Scientist: What is the target?

Colleague: A bacterial helix-turn-helix transcriptional regulator, possibly just one domain of it. The site is a helical surface with loops near both ends of the chain. Structures and binding outcomes here are all computed, and none is measured.

Scientist: The target sequence is: MNRRSGCKDARFSVLTPRERDVMAYVAMGKPNKIIAAELGVSQRTIEAHRARIFQKMRVRNAVELARRLLAP

The starting binder, a nanobody numbered sequentially along its chain, is: EVQLVESGGGQVETGGSLRLSCQASGSTSSIFFMAWFRQRPGKEREFVATIIIRSGSTTYGSSVKGRFTISRDNAKSTVYLQMNSLKPEDTAVYYCYANTKTGRSWGQGTQVTVSS

A model of the two together, with the target as the first chain:
Amino acid sequence: MNRRSGCKDARFSVLTPRERDVMAYVAMGKPNKIIAAELGVSQRTIEAHRARIFQKMRVRNAVELARRLLAP
Amino acid sequence: EVQLVESGGGQVETGGSLRLSCQASGSTSSIFFMAWFRQRPGKEREFVATIIIRSGSTTYGSSVKGRFTISRDNAKSTVYLQMNSLKPEDTAVYYCYANTKTGRSWGQGTQVTVSS
Repeated sequence: MNRRSGCKDARFSVLTPRERDVMAYVAMGKPNKIIAAELGVSQRTIEAHRARIFQKMRVRNAVELARRLLAP
Repeated sequence: EVQLVESGGGQVETGGSLRLSCQASGSTSSIFFMAWFRQRPGKEREFVATIIIRSGSTTYGSSVKGRFTISRDNAKSTVYLQMNSLKPEDTAVYYCYANTKTGRSWGQGTQVTVSS
């Protein structure tokens, strides 16, 4: 089982400014095509940012990311 | 740490308008983005709108797009939610949210009630 335990709080500080921009869209469930169009970059670039966001936030997917952002 | 205080909620008739405010205090330079969420009676908290503080870029939930506008006044560390063409389905507690360097902050919520 490869599920990661969440780390708290300071995790947001490890994201670059661009990764934080992308994180907002990913957490809202926007598909990569839409994010790429809105940010004026390629889908490949968004895929790379998503992968780094998931790694740095220790989540496996956008659903886990959203839950981490919204959990009380 | 960042503290958030919402205001501007209240009761309004269908078709009316309200403007919500959320004032941030504390370490406000650490804020990456701010957002509004809402919790309708018997439903889970749902996304309404977000604004990325550095770029001003906005995103809206599909049920409010075209009717609600999020904006910011960085000098006052405040974001606003202008809600137009309100419907009974918009009745909810509206929460301000900030994503910051040290984590996330939620306001206590402000009630919006839209009567038929």

What happens with serine in place of the binder's Phe32, in CDR1?

Colleague: Phe32 has no contacts to assign, because the starting design has no reliable pose. Predicted affinity increases, and this becomes the running best. Ser32 lies against the target's Arg20, where a small polar side chain may fit more easily than a ring.

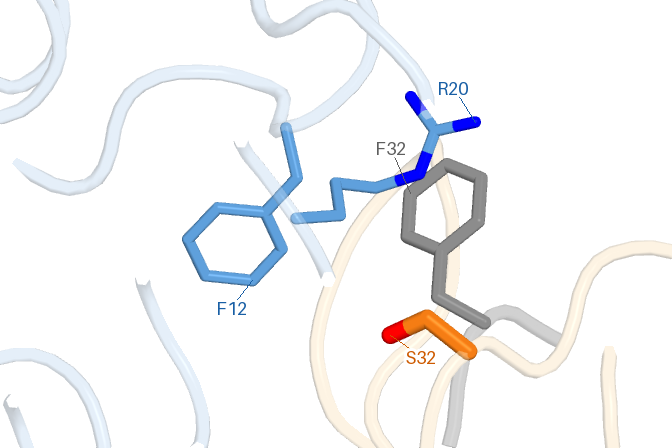
Serine in place of Phe32 near target Phe12 and Arg20, with the old side chain gray, the new one orange and target residues blue. The close-ups each come from a single predicted structure, whose polar contacts are dashed; the text counts only contacts that most of the models share.

Scientist: And serine in place of Gly103, in CDR3?

Colleague: Gly103 only grazes the target's Phe12. The variant is predicted to bind much more weakly, so glycine stays. No dependable pose remains; perhaps the loop needs a backbone shape that glycine adopts most easily.

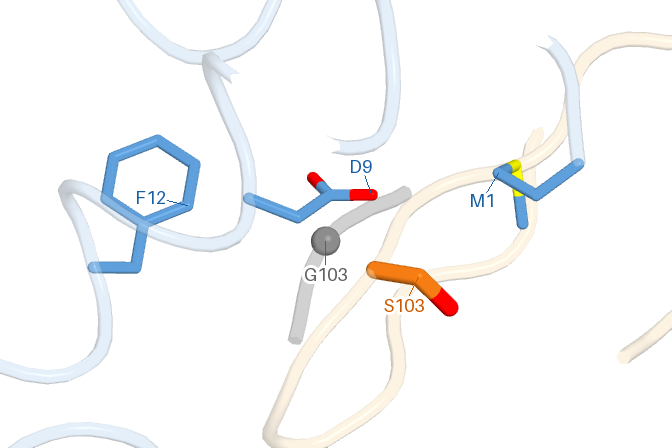
Serine in place of Gly103, with target Met1, Asp9 and Phe12.

Scientist: What about leucine in place of Ile52, in CDR2?

Colleague: Ile52 rests on the target's Asp21 and Tyr25. Predicted affinity decreases sharply, and the mutation is set aside. The pose becomes uncertain, and the contacts do not explain why moving one methyl branch matters so much.

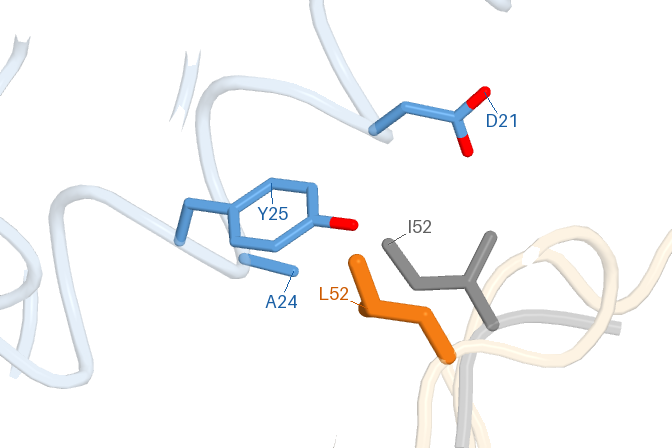
Leucine in place of Ile52, with target Asp21, Ala24 and Tyr25.

Scientist: Suppose leucine in place of Ile52 comes with leucine in place of Asn99, in CDR3?

Colleague: Ile52 meets Asp21 and Tyr25 as before, and Asn99 touches the target's Phe12. The pair is predicted to stabilize the complex, and both carry forward. Leu52 keeps Tyr25, while Leu99 reaches Phe12, Met23 and Leu69. The binder's Thr59 gains a hydrogen bond to target Lys30, and its Tyr97 bonds to the Leu69 backbone as its Arg104 lets go. Since Leu52 alone is unfavorable, the gain probably comes from Leu99 filling a hydrophobic patch.

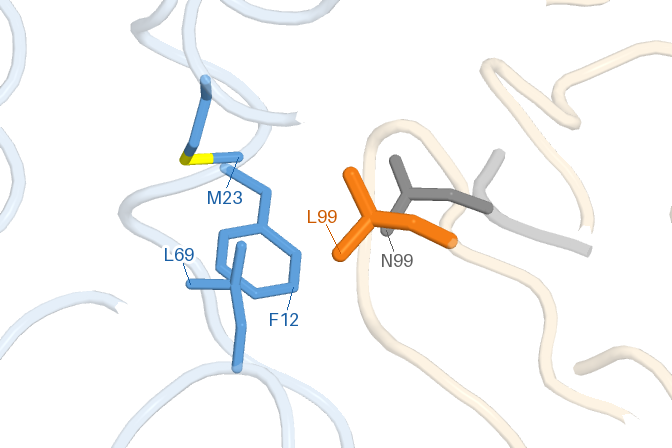
Leucine in place of Asn99, with target Phe12, Met23 and Leu69.

Scientist: How about isoleucine in place of Ser32, with threonine in place of Tyr97 in CDR3?

Colleague: Ser32 now hydrogen-bonds to the target's Arg20, and Tyr97 covers Leu69 and Leu70 while bonding to the Leu69 backbone. This step is expected to hurt, so neither is kept. Ile32 touches Arg20 without the bond, Thr97 makes no lasting contact, and the nanobody shifts, trading some contacts for others. Either the lost hydroxyl or the lost ring could be responsible.

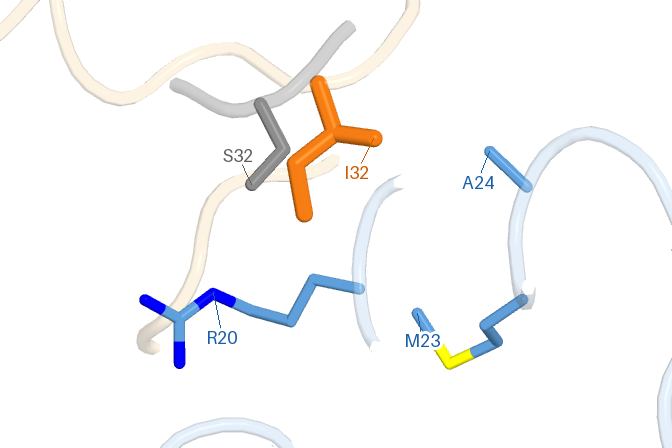
Isoleucine in place of Ser32, with target Arg20, Met23 and Ala24.

Scientist: What does lysine in place of Arg104 do?

Colleague: This CDR3 arginine pairs backbones with the target's Cys7, lies against Cys7 and Phe12, and bonds to the backbone of Ala71 and Pro72. Predicted affinity decreases, so arginine stays. Lysine keeps the Cys7 and Phe12 contacts and bonds to the backbone of Arg68, Leu69 and Ala71. Those contacts offer no clear reason for the drop.

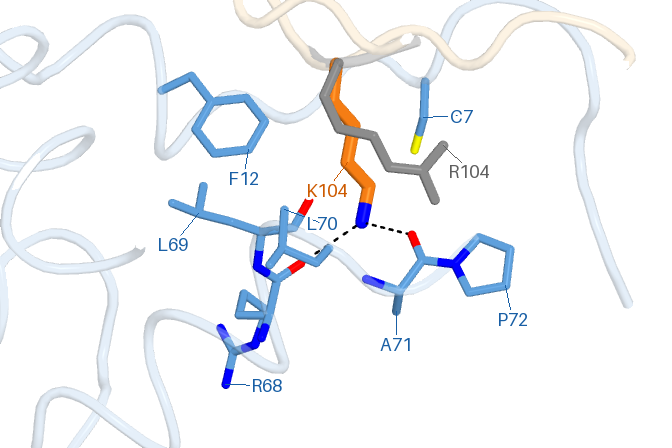
Lysine in place of Arg104, with target Cys7, Phe12 and Arg68 through Pro72.

Scientist: And asparagine in place of Thr58, in CDR2?

Colleague: Thr58 has no persistent contact with the target. The variant is predicted to bind much more tightly and becomes the running best. Asn58 hydrogen-bonds through its own backbone to the target's Tyr25, which suggests that the mutation works by adjusting the loop's shape.

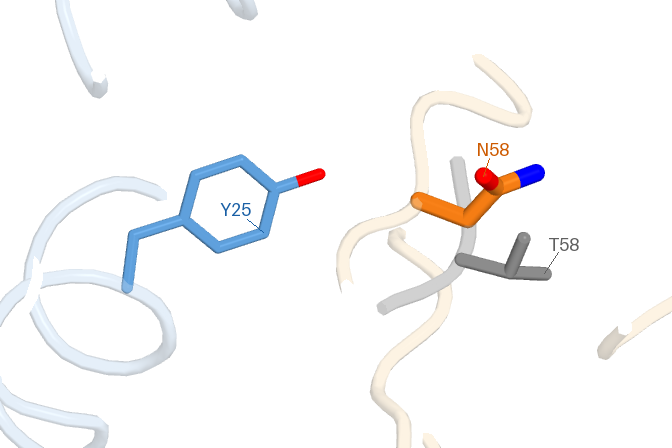
Asparagine in place of Thr58, with target Tyr25.

Scientist: What about glutamate in place of Lys101, in CDR3?

Colleague: Lys101 pairs backbones with the target's Ser13 and lies along Arg20. The mutation is predicted to destabilize the complex severely and is dropped. The pairing survives, but the Arg20 contact goes, as do the hydrogen bonds from the binder's Ser32 and Asn58. Opposite charge near an arginine is no guarantee; lysine's long, slender chain may matter more.

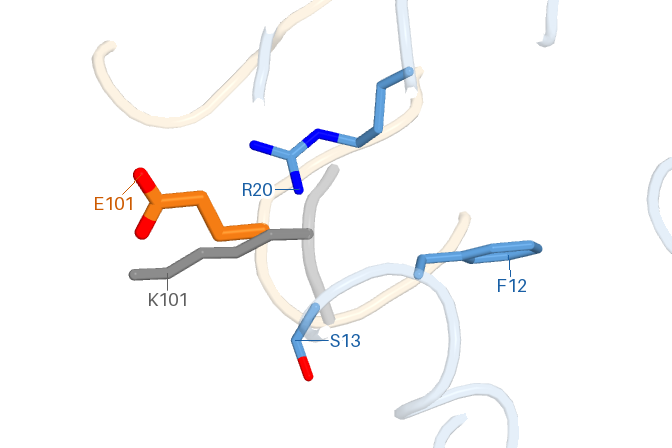
Glutamate in place of Lys101, with target Phe12, Ser13 and Arg20.

Scientist: What if we put asparagine back in place of Leu99?

Colleague: Leu99 now sits among the target's Phe12, Arg20, Met23 and Leu69. The reversal is expected to hurt badly, so leucine remains. No reliable pose emerges, which supports the idea that this greasy patch is poorly served by a polar amide.

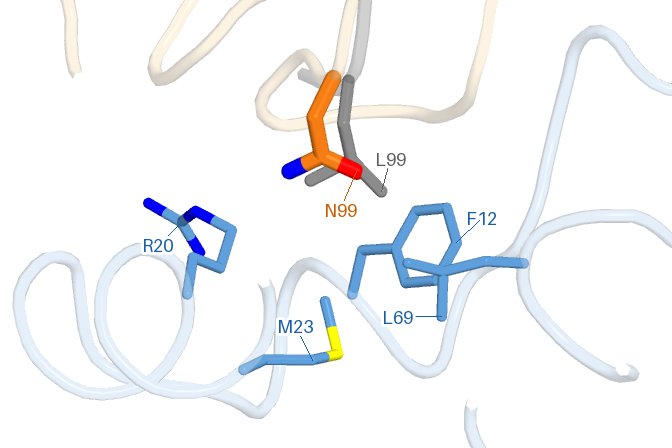
Asparagine in place of Leu99, laid onto the earlier design's pose, with target Phe12, Arg20, Met23 and Leu69.

Scientist: Take lysine in place of Phe33, in CDR1, together with serine in place of Arg104.

Colleague: Phe33 rests on the target's Ala24, while Arg104 holds Cys7, Phe12, Ala71 and Pro72. Predicted affinity decreases steeply, and neither is kept. The pose is again uncertain. Lysine may bring charge into a nonpolar spot, and serine may be too short to reach the target's tail, but this step cannot separate them.

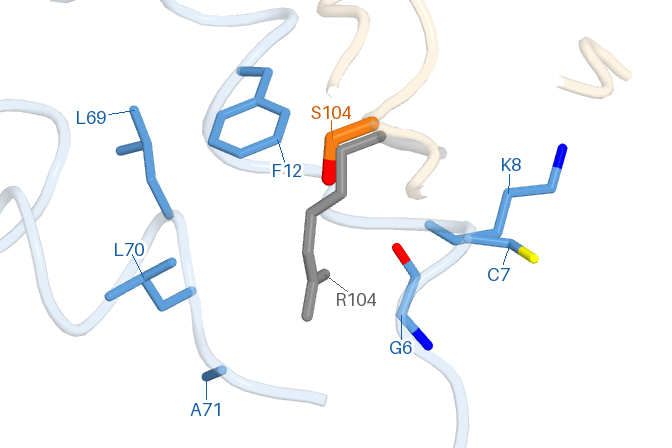
Serine in place of Arg104, laid onto the earlier design's pose, with target residues including Cys7, Phe12, Leu69 and Ala71.

Scientist: And tryptophan in place of Phe33, with lysine in place of Arg104?

Colleague: The old contacts are the same, Ala24 for the ring and both ends of the target for the arginine. This pair is predicted to bind more tightly and becomes the running best. Trp33 keeps Ala24, bonds to the Arg20 backbone and reaches Leu69, which the binder's Leu99 releases. Lys104 touches Cys7 and Leu69 and bonds to the backbone of Arg68, Leu69 and Ala71. Tryptophan's larger ring and NH donor are a plausible cause, given lysine's earlier result, but tryptophan is not tested alone.

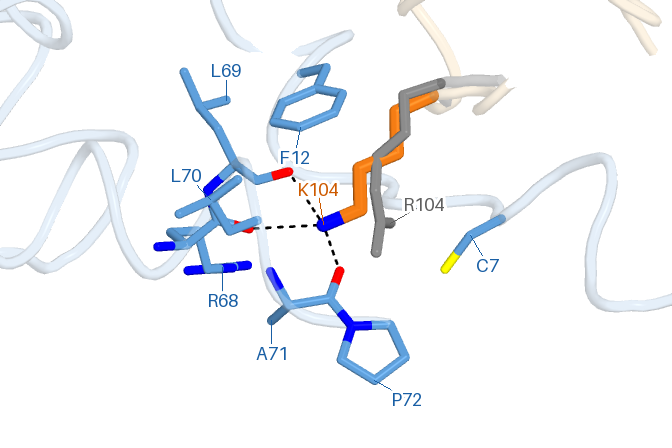
Lysine in place of Arg104, with target Cys7, Phe12 and Arg68 through Pro72.

Scientist: How does glutamine in place of Lys104 fare?

Colleague: Lys104 links the target's Cys7 to Arg68, Leu69 and Ala71. Predicted affinity is essentially unchanged, and lysine stays. Gln104 gives up Cys7 and Arg68, keeps backbone bonds to Leu69 and Ala71, and adds a bond to the target's Arg11. A fairly long hydrogen-bond donor seems sufficient here, even without a charge.

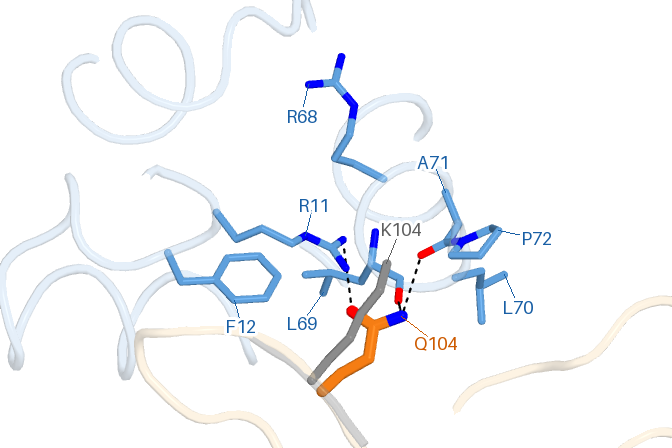
Glutamine in place of Lys104, with target Arg11, Phe12 and Arg68 through Pro72.

Scientist: What about lysine in place of Ser32, plus glutamine in place of Lys101?

Colleague: Both old residues touch the target's Arg20, Ser32 with a hydrogen bond, and Lys101 also pairs with Ser13. Much weaker binding is predicted, so both are discarded. Lys32 meets Arg20 without bonding, while Gln101 loses the pairing and only brushes Phe12, Ser13 and Arg20. Either charge repulsion at position 32 or a loosened CDR3 could contribute.

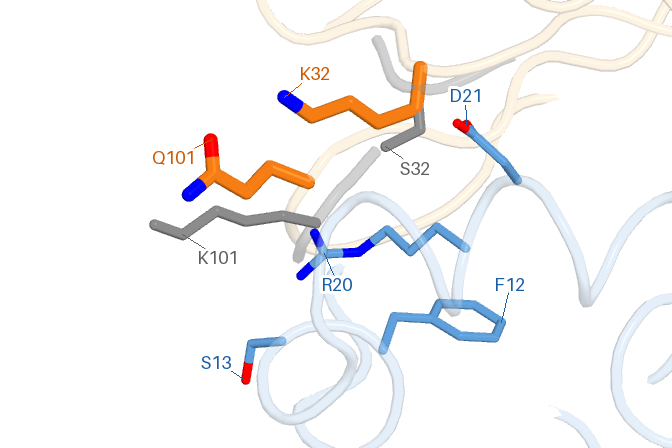
Lysine in place of Ser32 and glutamine in place of Lys101, with target Phe12, Ser13, Arg20 and Asp21.

Scientist: And histidine in place of Leu52?

Colleague: Leu52 lies across the target's Asp21 and Tyr25. The mutation is predicted to destabilize the complex greatly, so leucine stays. His52 leaves Tyr25 and hardly reaches Asp21. The binder's Trp33 gains Tyr25 but loses Leu69, and Ser32 loses its Arg20 bond. A polar ring probably covers this surface less well than an aliphatic chain.

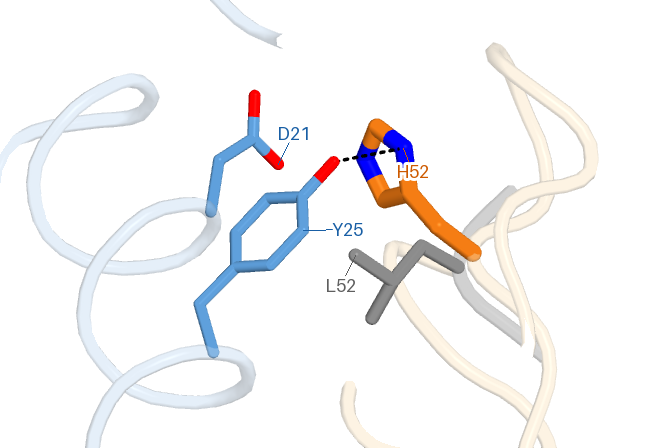
Histidine in place of Leu52, with the old binder laid onto the new pose, beside target Asp21 and Tyr25.

Scientist: What about asparagine in place of Ser57, in CDR2, with arginine in place of Lys101?

Colleague: Ser57 skims the target's Tyr25 and Leu39, and Lys101 holds Ser13 and Arg20. Predicted affinity stays about level, leaving the running best as it is. Asn57 bonds to the target's Glu38 backbone and touches Leu39, while Arg101 preserves the Ser13 pairing and the Arg20 contact. Arginine appears to stand in for lysine, though opposing effects could be cancelling.

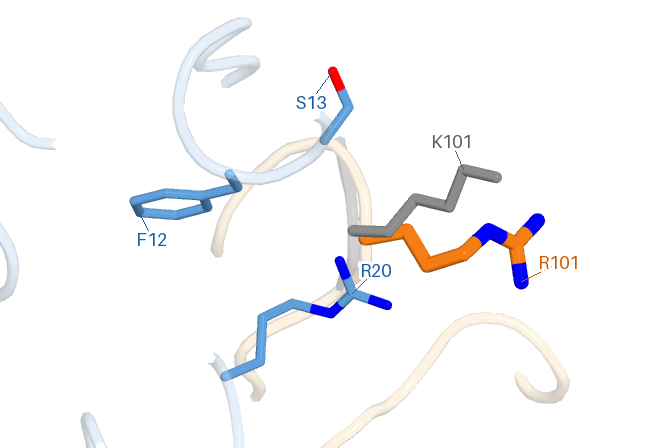
Arginine in place of Lys101, with target Phe12, Ser13 and Arg20.

Scientist: And tryptophan in place of both Thr50, in CDR2, and Lys101?

Colleague: Thr50 lightly touches the target's Ala24 and Met28, and Lys101 again holds Ser13 and Arg20. This step is expected to hurt greatly and is not kept. Trp50 covers Ala24, Tyr25 and Met28, and Trp101 retains only the Ser13 pairing. The pose shifts, and the binder's Ser32 and Trp33 lose their bonds to Arg20. Bulk at either position may push the nanobody out of register.

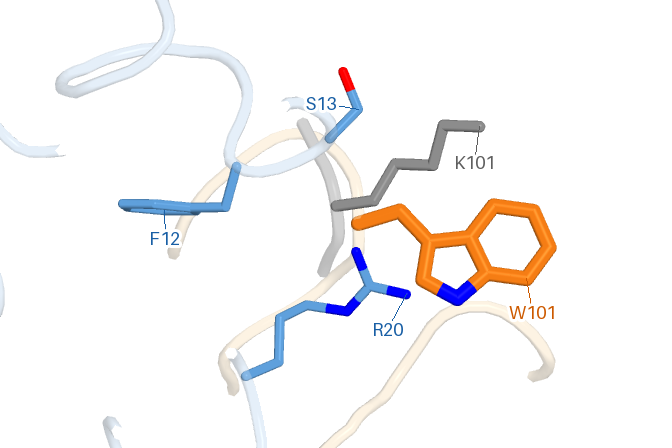
Tryptophan in place of Lys101, with target Phe12, Ser13 and Arg20.

Scientist: Which design is best overall?

Colleague: The one carrying Ser32, Trp33, Leu52, Asn58, Leu99 and Lys104. It is predicted to bind much more tightly than the start, with a confidently modelled interface. Its sequence is: EVQLVESGGGQVETGGSLRLSCQASGSTSSISWMAWFRQRPGKEREFVATILIRSGSNTYGSSVKGRFTISRDNAKSTVYLQMNSLKPEDTAVYYCYALTKTGKSWGQGTQVTVSS

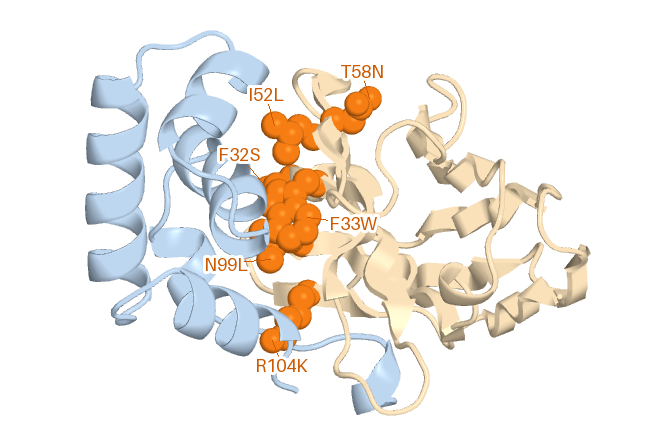
The whole final complex, with the target pale blue, the binder pale orange and side chains that differ from the start as orange spheres.

Scientist: So what does this target want from a binder?

Colleague: The predictions favor a hydrophobic core, with the binder's Leu99 on target Phe12 and Met23, Trp33 on Ala24 and Leu69, Tyr97 on Leu69, and aliphatic Leu52 on Tyr25. Framework aromatics extend it, Phe37 and Trp106 on target Leu70 and Phe47 on Ala27 and Met28.

Around that core, they favor small, polar Ser32 and a long lysine, or perhaps arginine, at 101, both beside the target's Arg20. In CDR2, Asn58 bonds to Tyr25, and Thr59 to Lys30 and Glu38. CDR3 pairs backbones with target Cys7, Asp9 and Ser13, and does best with Gly103 and a long hydrogen-bond donor at 104.

They disfavor asparagine at binder position 99, histidine at 52, glutamate at 101 and serine at 103. Less certainly, because these mutations come in pairs, they also argue against larger side chains at 32, lysine at 33, threonine at 97, serine at 104, glutamine at 101, and tryptophan at 50 or 101.